# Side-chain substitutions in a nanobody against a bacterial copper-binding protein

The target was a bacterial copper-binding protein, or possibly one domain of it. The site was a patch of β-strands and neighbouring loops, mixing hydrophobic and polar side chains.

Target sequence: MADGPVATGKTVSVPATTSGSKTLHVKMESTKFVPDEVTVETGTTIIWVNEDTVKHNVTSSDGSFQSEDLVKGGAYSFTFREPGTYEYTCTLHPPGMKGTVIVED

Starting nanobody sequence: QVQLVESGGGLVQPGGSLRLSCAASGSISNMLVVGWYRQAPGEQRESVASMFVFGKFYYADSVKGRFTISRDNAKNTVALQMNSLKPEDTAVYYCHALGPEGDPSRNYWGQGTQVTVSS

A model of the two together, with the target as the first chain:
Amino acid sequence: MADGPVATGKTVSVPATTSGSKTLHVKMESTKFVPDEVTVETGTTIIWVNEDTVKHNVTSSDGSFQSEDLVKGGAYSFTFREPGTYEYTCTLHPPGMKGTVIVED
Amino acid sequence: QVQLVESGGGLVQPGGSLRLSCAASGSISNMLVVGWYRQAPGEQRESVASMFVFGKFYYADSVKGRFTISRDNAKNTVALQMNSLKPEDTAVYYCHALGPEGDPSRNYWGQGTQVTVSS
Repeated sequence: MADGPVATGKTVSVPATTSGSKTLHVKMESTKFVPDEVTVETGTTIIWVNEDTVKHNVTSSDGSFQSEDLVKGGAYSFTFREPGTYEYTCTLHPPGMKGTVIVED
Repeated sequence: QVQLVESGGGLVQPGGSLRLSCAASGSISNMLVVGWYRQAPGEQRESVASMFVFGKFYYADSVKGRFTISRDNAKNTVALQMNSLKPEDTAVYYCHALGPEGDPSRNYWGQGTQVTVSS
């Protein structure tokens, strides 16, 4: 299985596995989003899980998604149905706790 | 629309065991997260154990090795096996599910079941 997902802008990607729901996991740890930038197809659901002992949230810059403050072990999800670039932050830890979701057709 | 109803709480001596069960009125097989939270008087609600759609588990440090989460998609239930119970495990335990995306909210909570660990 030498081929991974195709880099953006090259060829039609065949996911190595459909996770059954096009699901991607982003951790919140050490006051960072990990990974802090992801590129996904429309229809992808991202699940954020807080692995820090302090509370974090997921708040989009354009208001399209916003979680409550999440305790350790807490999770929030959002499904991206429209192409675009979505910047987001944890409003409890500005300015350094930022992330980006790039959604492509 | 999913409704969650917990059962199995009660009074138990330190060192004892309880098994909590959460019955769901709708399918839980497509939930992104199923799990258990707890809240003791005067404390914030905390995540105890969760199962994630991507096959990972979360357990609070205070319960690792003592608590086991499981689910039965055919019976539409989520369970929490609690062994070696301690007084600090005393709390109201809530079943929780995070549903697939829809608008509005995908969080589902049960009404809670009391667990009391006391001699």

Nothing was measured in the laboratory: all structures and effects on binding were computed. Residues are numbered sequentially along each chain, without an antibody numbering scheme.

In the starting model, the binder's CDR2 supplied three aromatic contacts: Phe52 lay against target Val49, Phe54 against His25 and Ile47, and Tyr58 against Lys72 and Gly73. Leu32 in CDR1 also touched Ile47, and Leu98 in CDR3 rested on Ala75 and Tyr76. From the framework, Ser47 met target Gly73 and Asp61 formed a salt bridge with Lys72. Each variant was made from, and compared with, the best design up to that point, called the parent sequence.

## 1. Position 54

Following substitution of binder phenylalanine 54 to threonine, predicted binding was essentially unaltered. The ring had covered target His25 and Ile47, whereas threonine touched Thr23 and His25 and hydrogen-bonded to the latter. Binder Phe52 picked up His25 and Ile47, and Lys56 reached His25, while Leu32 lost Ile47 and Leu98 lost Ala75. Gains and losses apparently cancelled, and the parent sequence was retained.

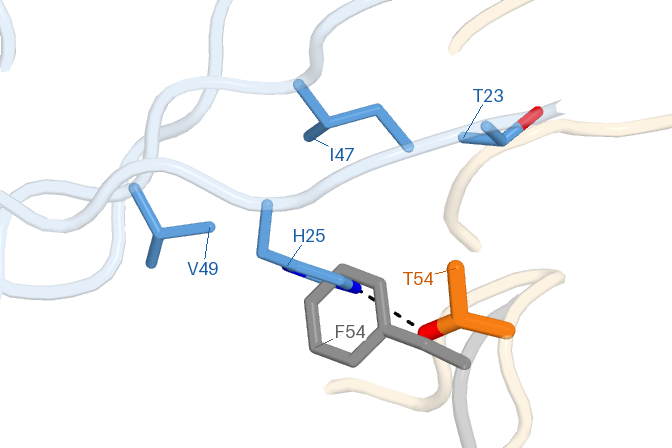
Phenylalanine 54 to threonine near target Thr23, His25, Ile47 and Val49, with the old side chain gray, the new one orange and target residues blue. Only one of the repeated predictions is pictured each time, with dashes for its possible hydrogen bonds; the text goes by what most predictions agree on, which may be fewer bonds.

## 2. Position 104

The proline 104 to asparagine variant gained a great deal of predicted affinity. In CDR3, proline had made no lasting contact, but asparagine hydrogen-bonded to target Tyr76 and lay against Phe78. The binder's Phe52 and Lys56 also gained contacts at the target's N-terminus. A small amide plausibly suited a spot offering both an aromatic surface and a polar partner, and removing proline may also have freed the loop's backbone. This variant became the parent sequence.

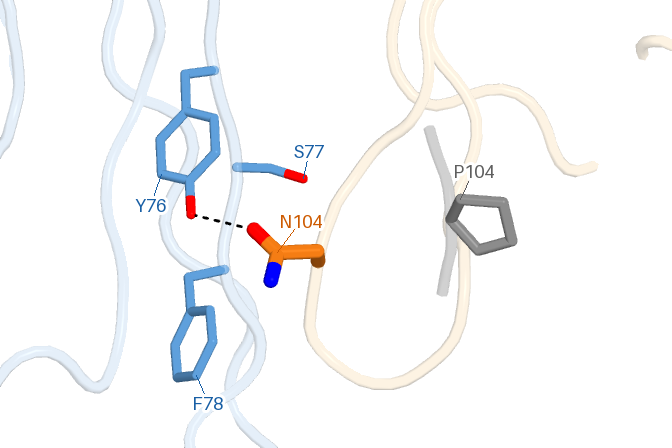
Proline 104 to asparagine beside target Tyr76, Ser77 and Phe78, with the old binder superimposed on the new pose.

## 3. Position 104

Changing asparagine 104 to leucine hurt predicted binding. Leucine, similar in size but nonpolar, still touched target Phe78 but could not make the hydrogen bond to Tyr76. Binder Ser105 gained a hydrogen bond to Ser77, while Phe52 and Lys56 lost N-terminal contacts. Hydrophobic contact alone seemed a poor replacement for the amide, and Asn104 stayed.

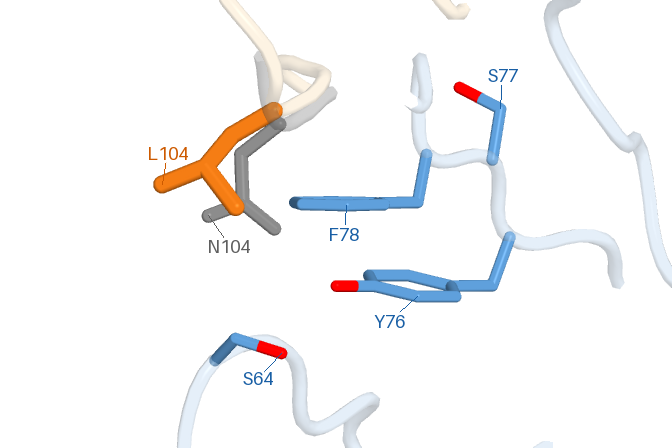
Asparagine 104 to leucine, shown with target Ser64, Tyr76, Ser77 and Phe78.

## 4. Position 58

Tyrosine 58 to glutamine yielded a much looser binder in the prediction. The tyrosine had rested on target Met1, Lys72 and Gly73, whereas glutamine found no stable partner. The binder shifted, and its Phe52 and Lys56 lost N-terminal contacts. A flat ring can lie along a lysine's aliphatic stem and the exposed backbone at a glycine, which a flexible amide probably could not imitate. The substitution was discarded.

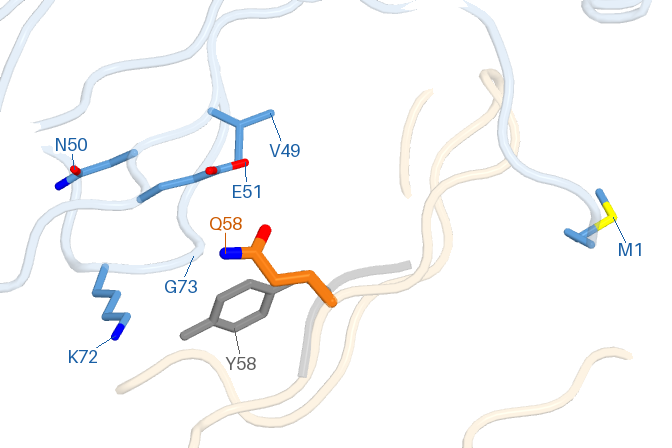
Tyrosine 58 to glutamine, shown with target Met1, Val49, Glu51, Lys72 and Gly73.

## 5. Position 104

After asparagine 104 was changed to tyrosine, modelled binding was sharply reduced. Like leucine, tyrosine kept the contact with target Phe78 and lost the hydrogen bond to Tyr76, and some N-terminal contacts again disappeared. Its hydroxyl, at the end of a long rigid side chain, presumably could not stand in for the compact amide. The parent sequence was unchanged.

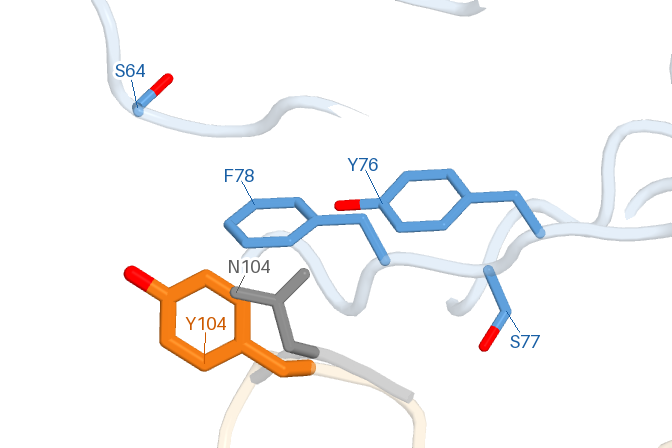
Asparagine 104 to tyrosine near target Ser64, Tyr76, Ser77 and Phe78.

## 6. Positions 52, 53 and 58

The variant combining phenylalanine 52 to leucine, valine 53 to leucine and tyrosine 58 to tryptophan lost much of its predicted affinity. In the parent sequence, Phe52 had touched target Met1 and Val49, Val53 had grazed Thr23 and Ile47, and Tyr58 had covered Met1, Lys72 and Gly73. The variant could not be placed reliably, so no single substitution could be blamed, and none was kept.

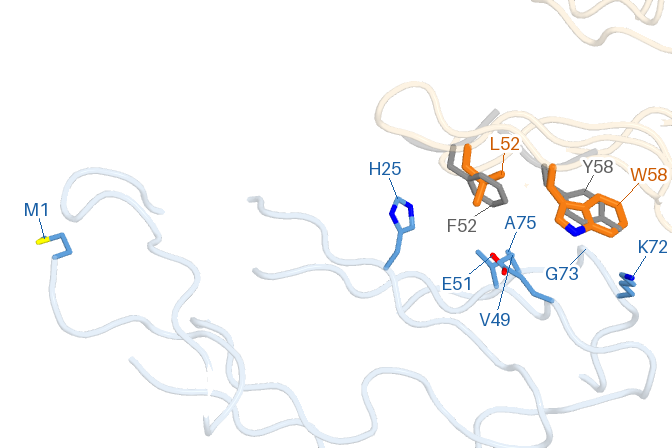
Tyrosine 58 to tryptophan and phenylalanine 52 to leucine, with target Met1, His25, Val49, Lys72 and Gly73.

## 7. Position 56

The lysine 56 to methionine change helped predicted binding. Lysine had lain against target Ala2, Asp3 and Gly4, while methionine settled on His25 in a strand. Binder Phe52 and Tyr58 let go of Met1, so those N-terminal contacts appeared dispensable. An uncharged, flexible side chain may have fitted better against the histidine ring. Met56 was carried forward.

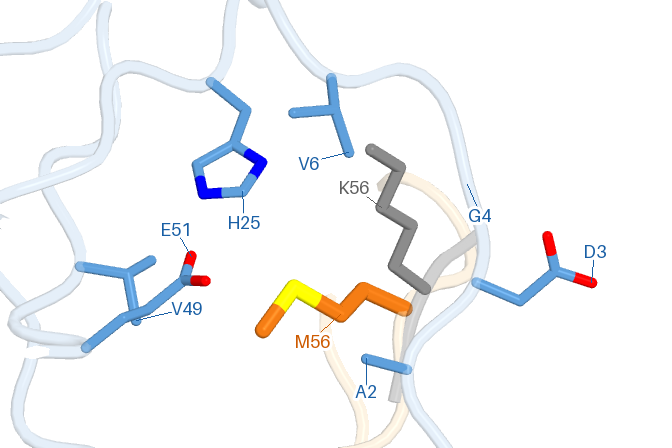
Lysine 56 to methionine, shown with target Ala2, Asp3, Gly4, His25 and Glu51.

## 8. Positions 31, 57 and 58

Methionine 31 to leucine, phenylalanine 57 to isoleucine and tyrosine 58 to phenylalanine, applied together, yielded a tighter predicted binder. Position 31 had no persistent contact before or after, and position 57 lost only a marginal touch on target Met1. Phe58 covered Lys72 and Gly73 as tyrosine had, suggesting that the hydroxyl was unnecessary. Binder Phe54 gained target Val49, and Met56 gained Glu51. The benefit could not be assigned to one substitution, and all three entered the parent sequence.

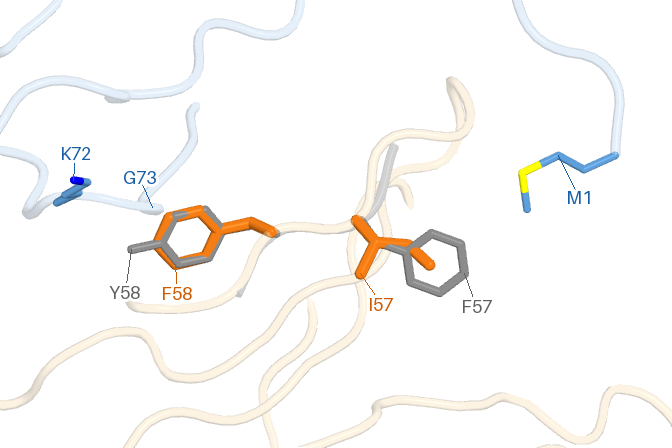
Tyrosine 58 to phenylalanine and phenylalanine 57 to isoleucine, with target Met1, Lys72 and Gly73.

## 9. Position 103

Following substitution of aspartate 103 to isoleucine, predicted binding fell steeply. Aspartate had touched target Phe78 and Arg81, formed a salt bridge with that arginine, and made a main-chain hydrogen bond with the backbone of Thr79. Isoleucine kept only the Phe78 contact. Losing both the charge pairing and the backbone link probably loosened CDR3, and Asp103 was retained.

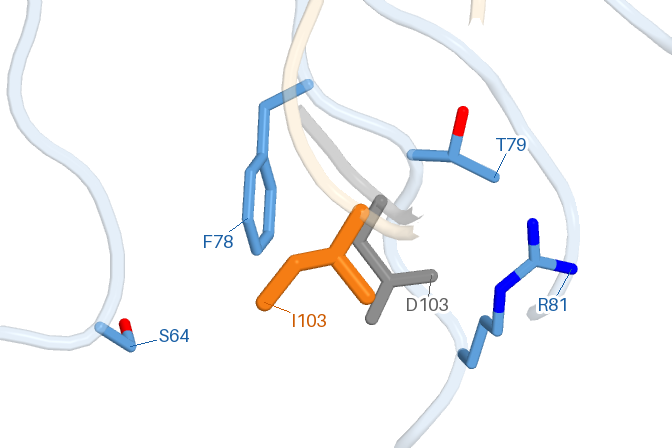
Aspartate 103 to isoleucine near target Ser64, Phe78, Thr79 and Arg81.

## 10. Position 105

The serine 105 to leucine variant suffered a large loss of predicted affinity. Serine had sat against target Ser77, with one hydrogen bond between the two backbones and another from its side chain to the target's main chain. No dependable binding arrangement emerged with leucine, which lacks the hydroxyl and may have been too large for so close an approach. It was not adopted.

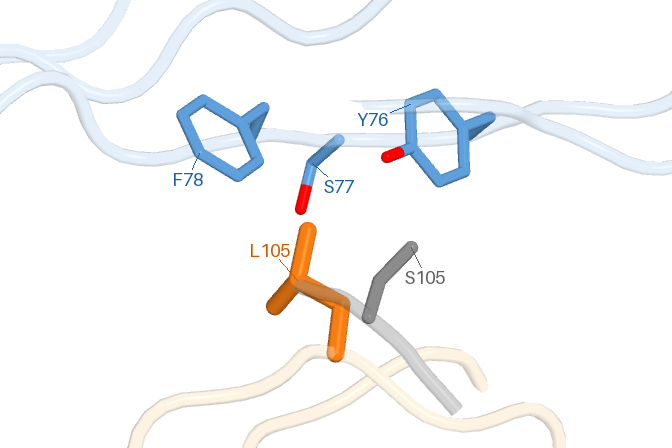
Serine 105 to leucine beside target Tyr76, Ser77 and Phe78, with the variant overlaid on the earlier design's pose.

## 11. Positions 53, 58 and 105

Changing valine 53 to proline, phenylalanine 58 to leucine and serine 105 to phenylalanine severely hurt predicted binding. Val53 had only brushed target Thr23 and Ile47, but Phe58 had covered Lys72 and Gly73, and Ser105 had bonded to Ser77. The variant's position on the target was uncertain, leaving the three effects inseparable. The parent sequence stood.

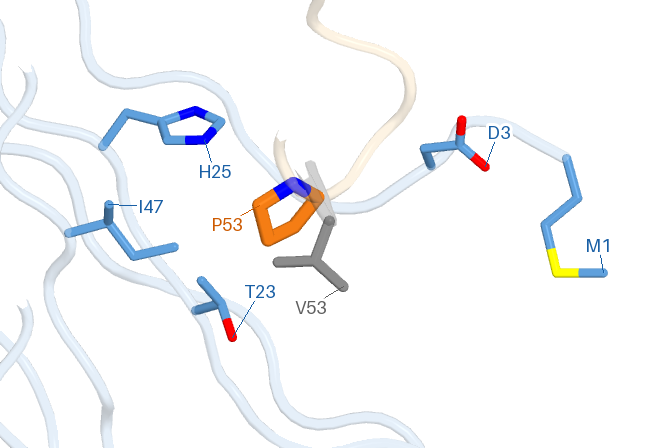
Valine 53 to proline, shown with target Met1, Asp3, Thr23, His25 and Ile47.

## 12. Position 105

Serine 105 to phenylalanine, applied alone, yielded a looser predicted binder. The hydrogen bonds to target Ser77 vanished, and the ring merely skimmed Thr45, Ser77 and Thr79. The binder moved: its Leu98 left Ala75 and Tyr76, and its Asp103 left Phe78 while gaining a backbone hydrogen bond to Arg81. The ring seemed to push CDR3 off the strand, and Ser105 stayed.

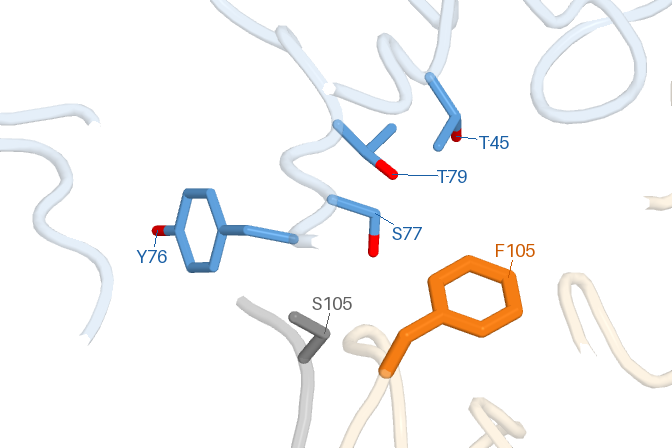
Serine 105 to phenylalanine near target Thr45, Tyr76, Ser77 and Thr79.

## 13. Position 105

With serine 105 changed to arginine, computed binding was greatly reduced. Where serine had bonded closely to target Ser77, arginine gave no trustworthy complex. Arginine is a capable hydrogen-bond donor, so polarity alone did not seem sufficient, and its length was a likely obstacle. It was set aside.

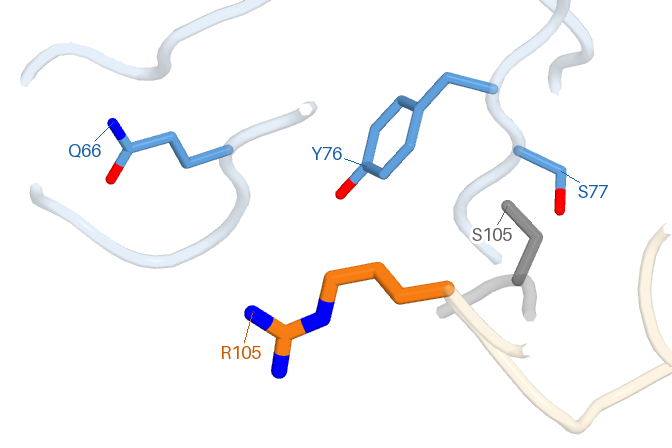
Serine 105 to arginine, shown with target Gln66, Tyr76 and Ser77.

## 14. Positions 54, 58 and 103

The variant carrying phenylalanine 54 to glutamine, phenylalanine 58 to histidine and aspartate 103 to methionine was predicted to lose affinity heavily. It altered the side chains that had covered target His25, Ile47 and Val49, rested on Lys72 and Gly73, and paired with Arg81, respectively. No convincing bound structure was found, so the individual costs remained unknown. None was carried forward.

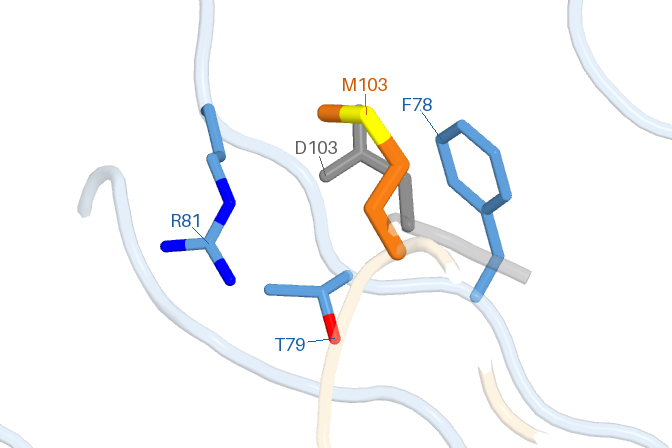
Aspartate 103 to methionine near target Phe78, Thr79 and Arg81, with the variant superimposed on the earlier design's pose.

## 15. Positions 58, 103 and 105

The combined change of phenylalanine 58 to tyrosine, aspartate 103 to leucine and serine 105 to glycine hurt predicted binding. Tyr58 still covered target Lys72 and Gly73. Leu103 kept the contacts with Phe78 and Arg81 and the backbone bond to Thr79, but lost the salt bridge. Gly105 preserved backbone bonding to Ser77 without serine's side-chain interactions. Main-chain pairing thus survived, and the missing carboxylate and hydroxyl were plausible, though unseparated, causes of the loss. The parent sequence was kept.

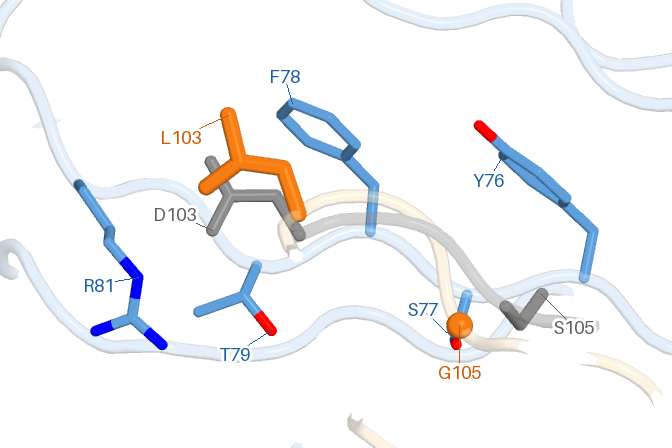
Aspartate 103 to leucine and serine 105 to glycine along target Tyr76, Ser77, Phe78, Thr79 and Arg81.

## 16. Position 105

Serine 105 to tyrosine gave a binder expected to hold the target far more loosely. Tyrosine abandoned target Ser77 and lay against Thr45. As with phenylalanine, the binder shifted, its Leu98 lost Ala75 and Tyr76, and its Asp103 traded the Phe78 contact for a backbone hydrogen bond to Arg81. A hydroxyl apparently could not compensate for the ring's bulk, and serine remained.

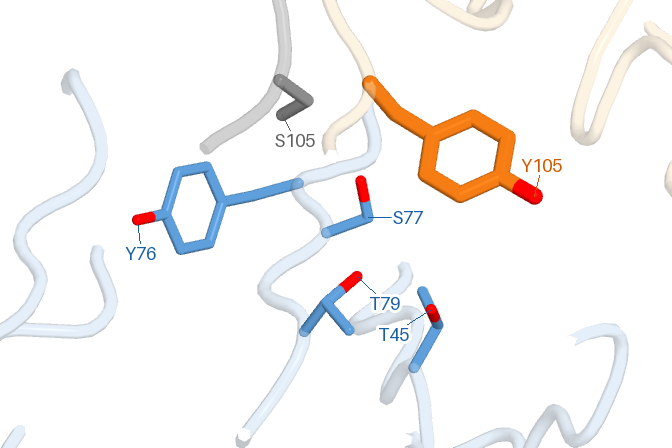
Serine 105 to tyrosine beside target Thr45, Tyr76, Ser77 and Thr79.

## 17. Position 58

Following substitution of phenylalanine 58 to valine, predicted binding was much weaker. Valine did not maintain the ring's contacts with target Lys72 and Gly73, and the binder was displaced. Its Met56 touched target His25, but Phe54 lost Val49 and Leu98 lost Tyr76. Together with the glutamine result, this suggested that a ring's reach and flatness mattered more than hydrophobicity alone. Phe58 was retained.

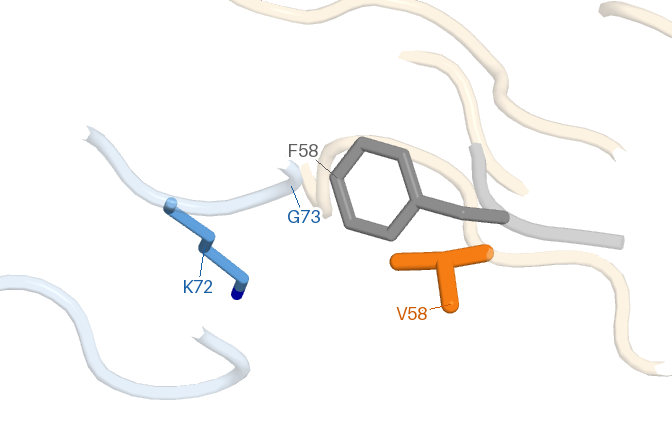
Phenylalanine 58 to valine next to target Lys72 and Gly73.

## The resulting design

The best design was variant 8, with Leu31, Met56, Ile57, Phe58 and Asn104 as its differences from the start. It was predicted to bind far better than the starting nanobody, and its interface was modelled with confidence.

Final nanobody sequence: QVQLVESGGGLVQPGGSLRLSCAASGSISNLLVVGWYRQAPGEQRESVASMFVFGMIFYADSVKGRFTISRDNAKNTVALQMNSLKPEDTAVYYCHALGPEGDNSRNYWGQGTQVTVSS

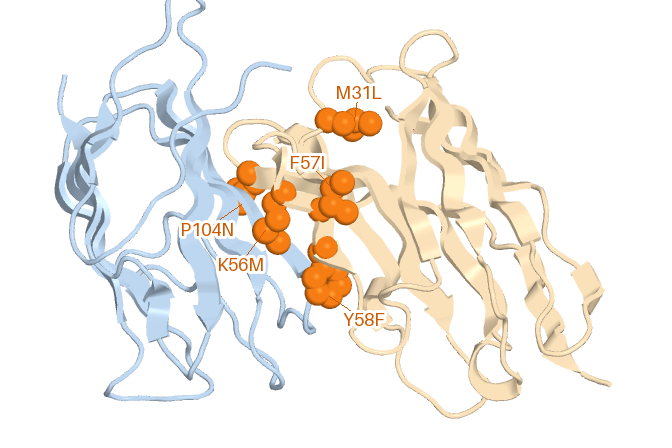
The whole final complex, with the target pale blue, the binder pale orange and side chains that differ from the start as orange spheres.

## What the target asked of a binder

The predictions favored a short, polar CDR3 segment running along the target strand from Tyr76 to Thr79. Binder position 103 did best as aspartate, pairing with target Arg81; position 104 as asparagine, bonding to Tyr76 and touching Phe78; and position 105 as serine, bonding to the backbone of Ser77.

In CDR2, they favored phenylalanine or tyrosine at 58, over target Lys72 and Gly73, and methionine over lysine at 56. Position 54 accepted either phenylalanine or threonine in the starting design. The final model also included binder Leu32 on target Ile47, Phe52 on Val49, Leu98 on Ala75 and Tyr76, and the framework pairs Gln44 with Lys55, Ser47 with Gly73 and Asp61 with Lys72, although none of these positions was varied alone.

The predictions argued against bulky side chains at 105, leucine or tyrosine at 104, nonpolar replacements for Asp103, and giving up the ring at 58.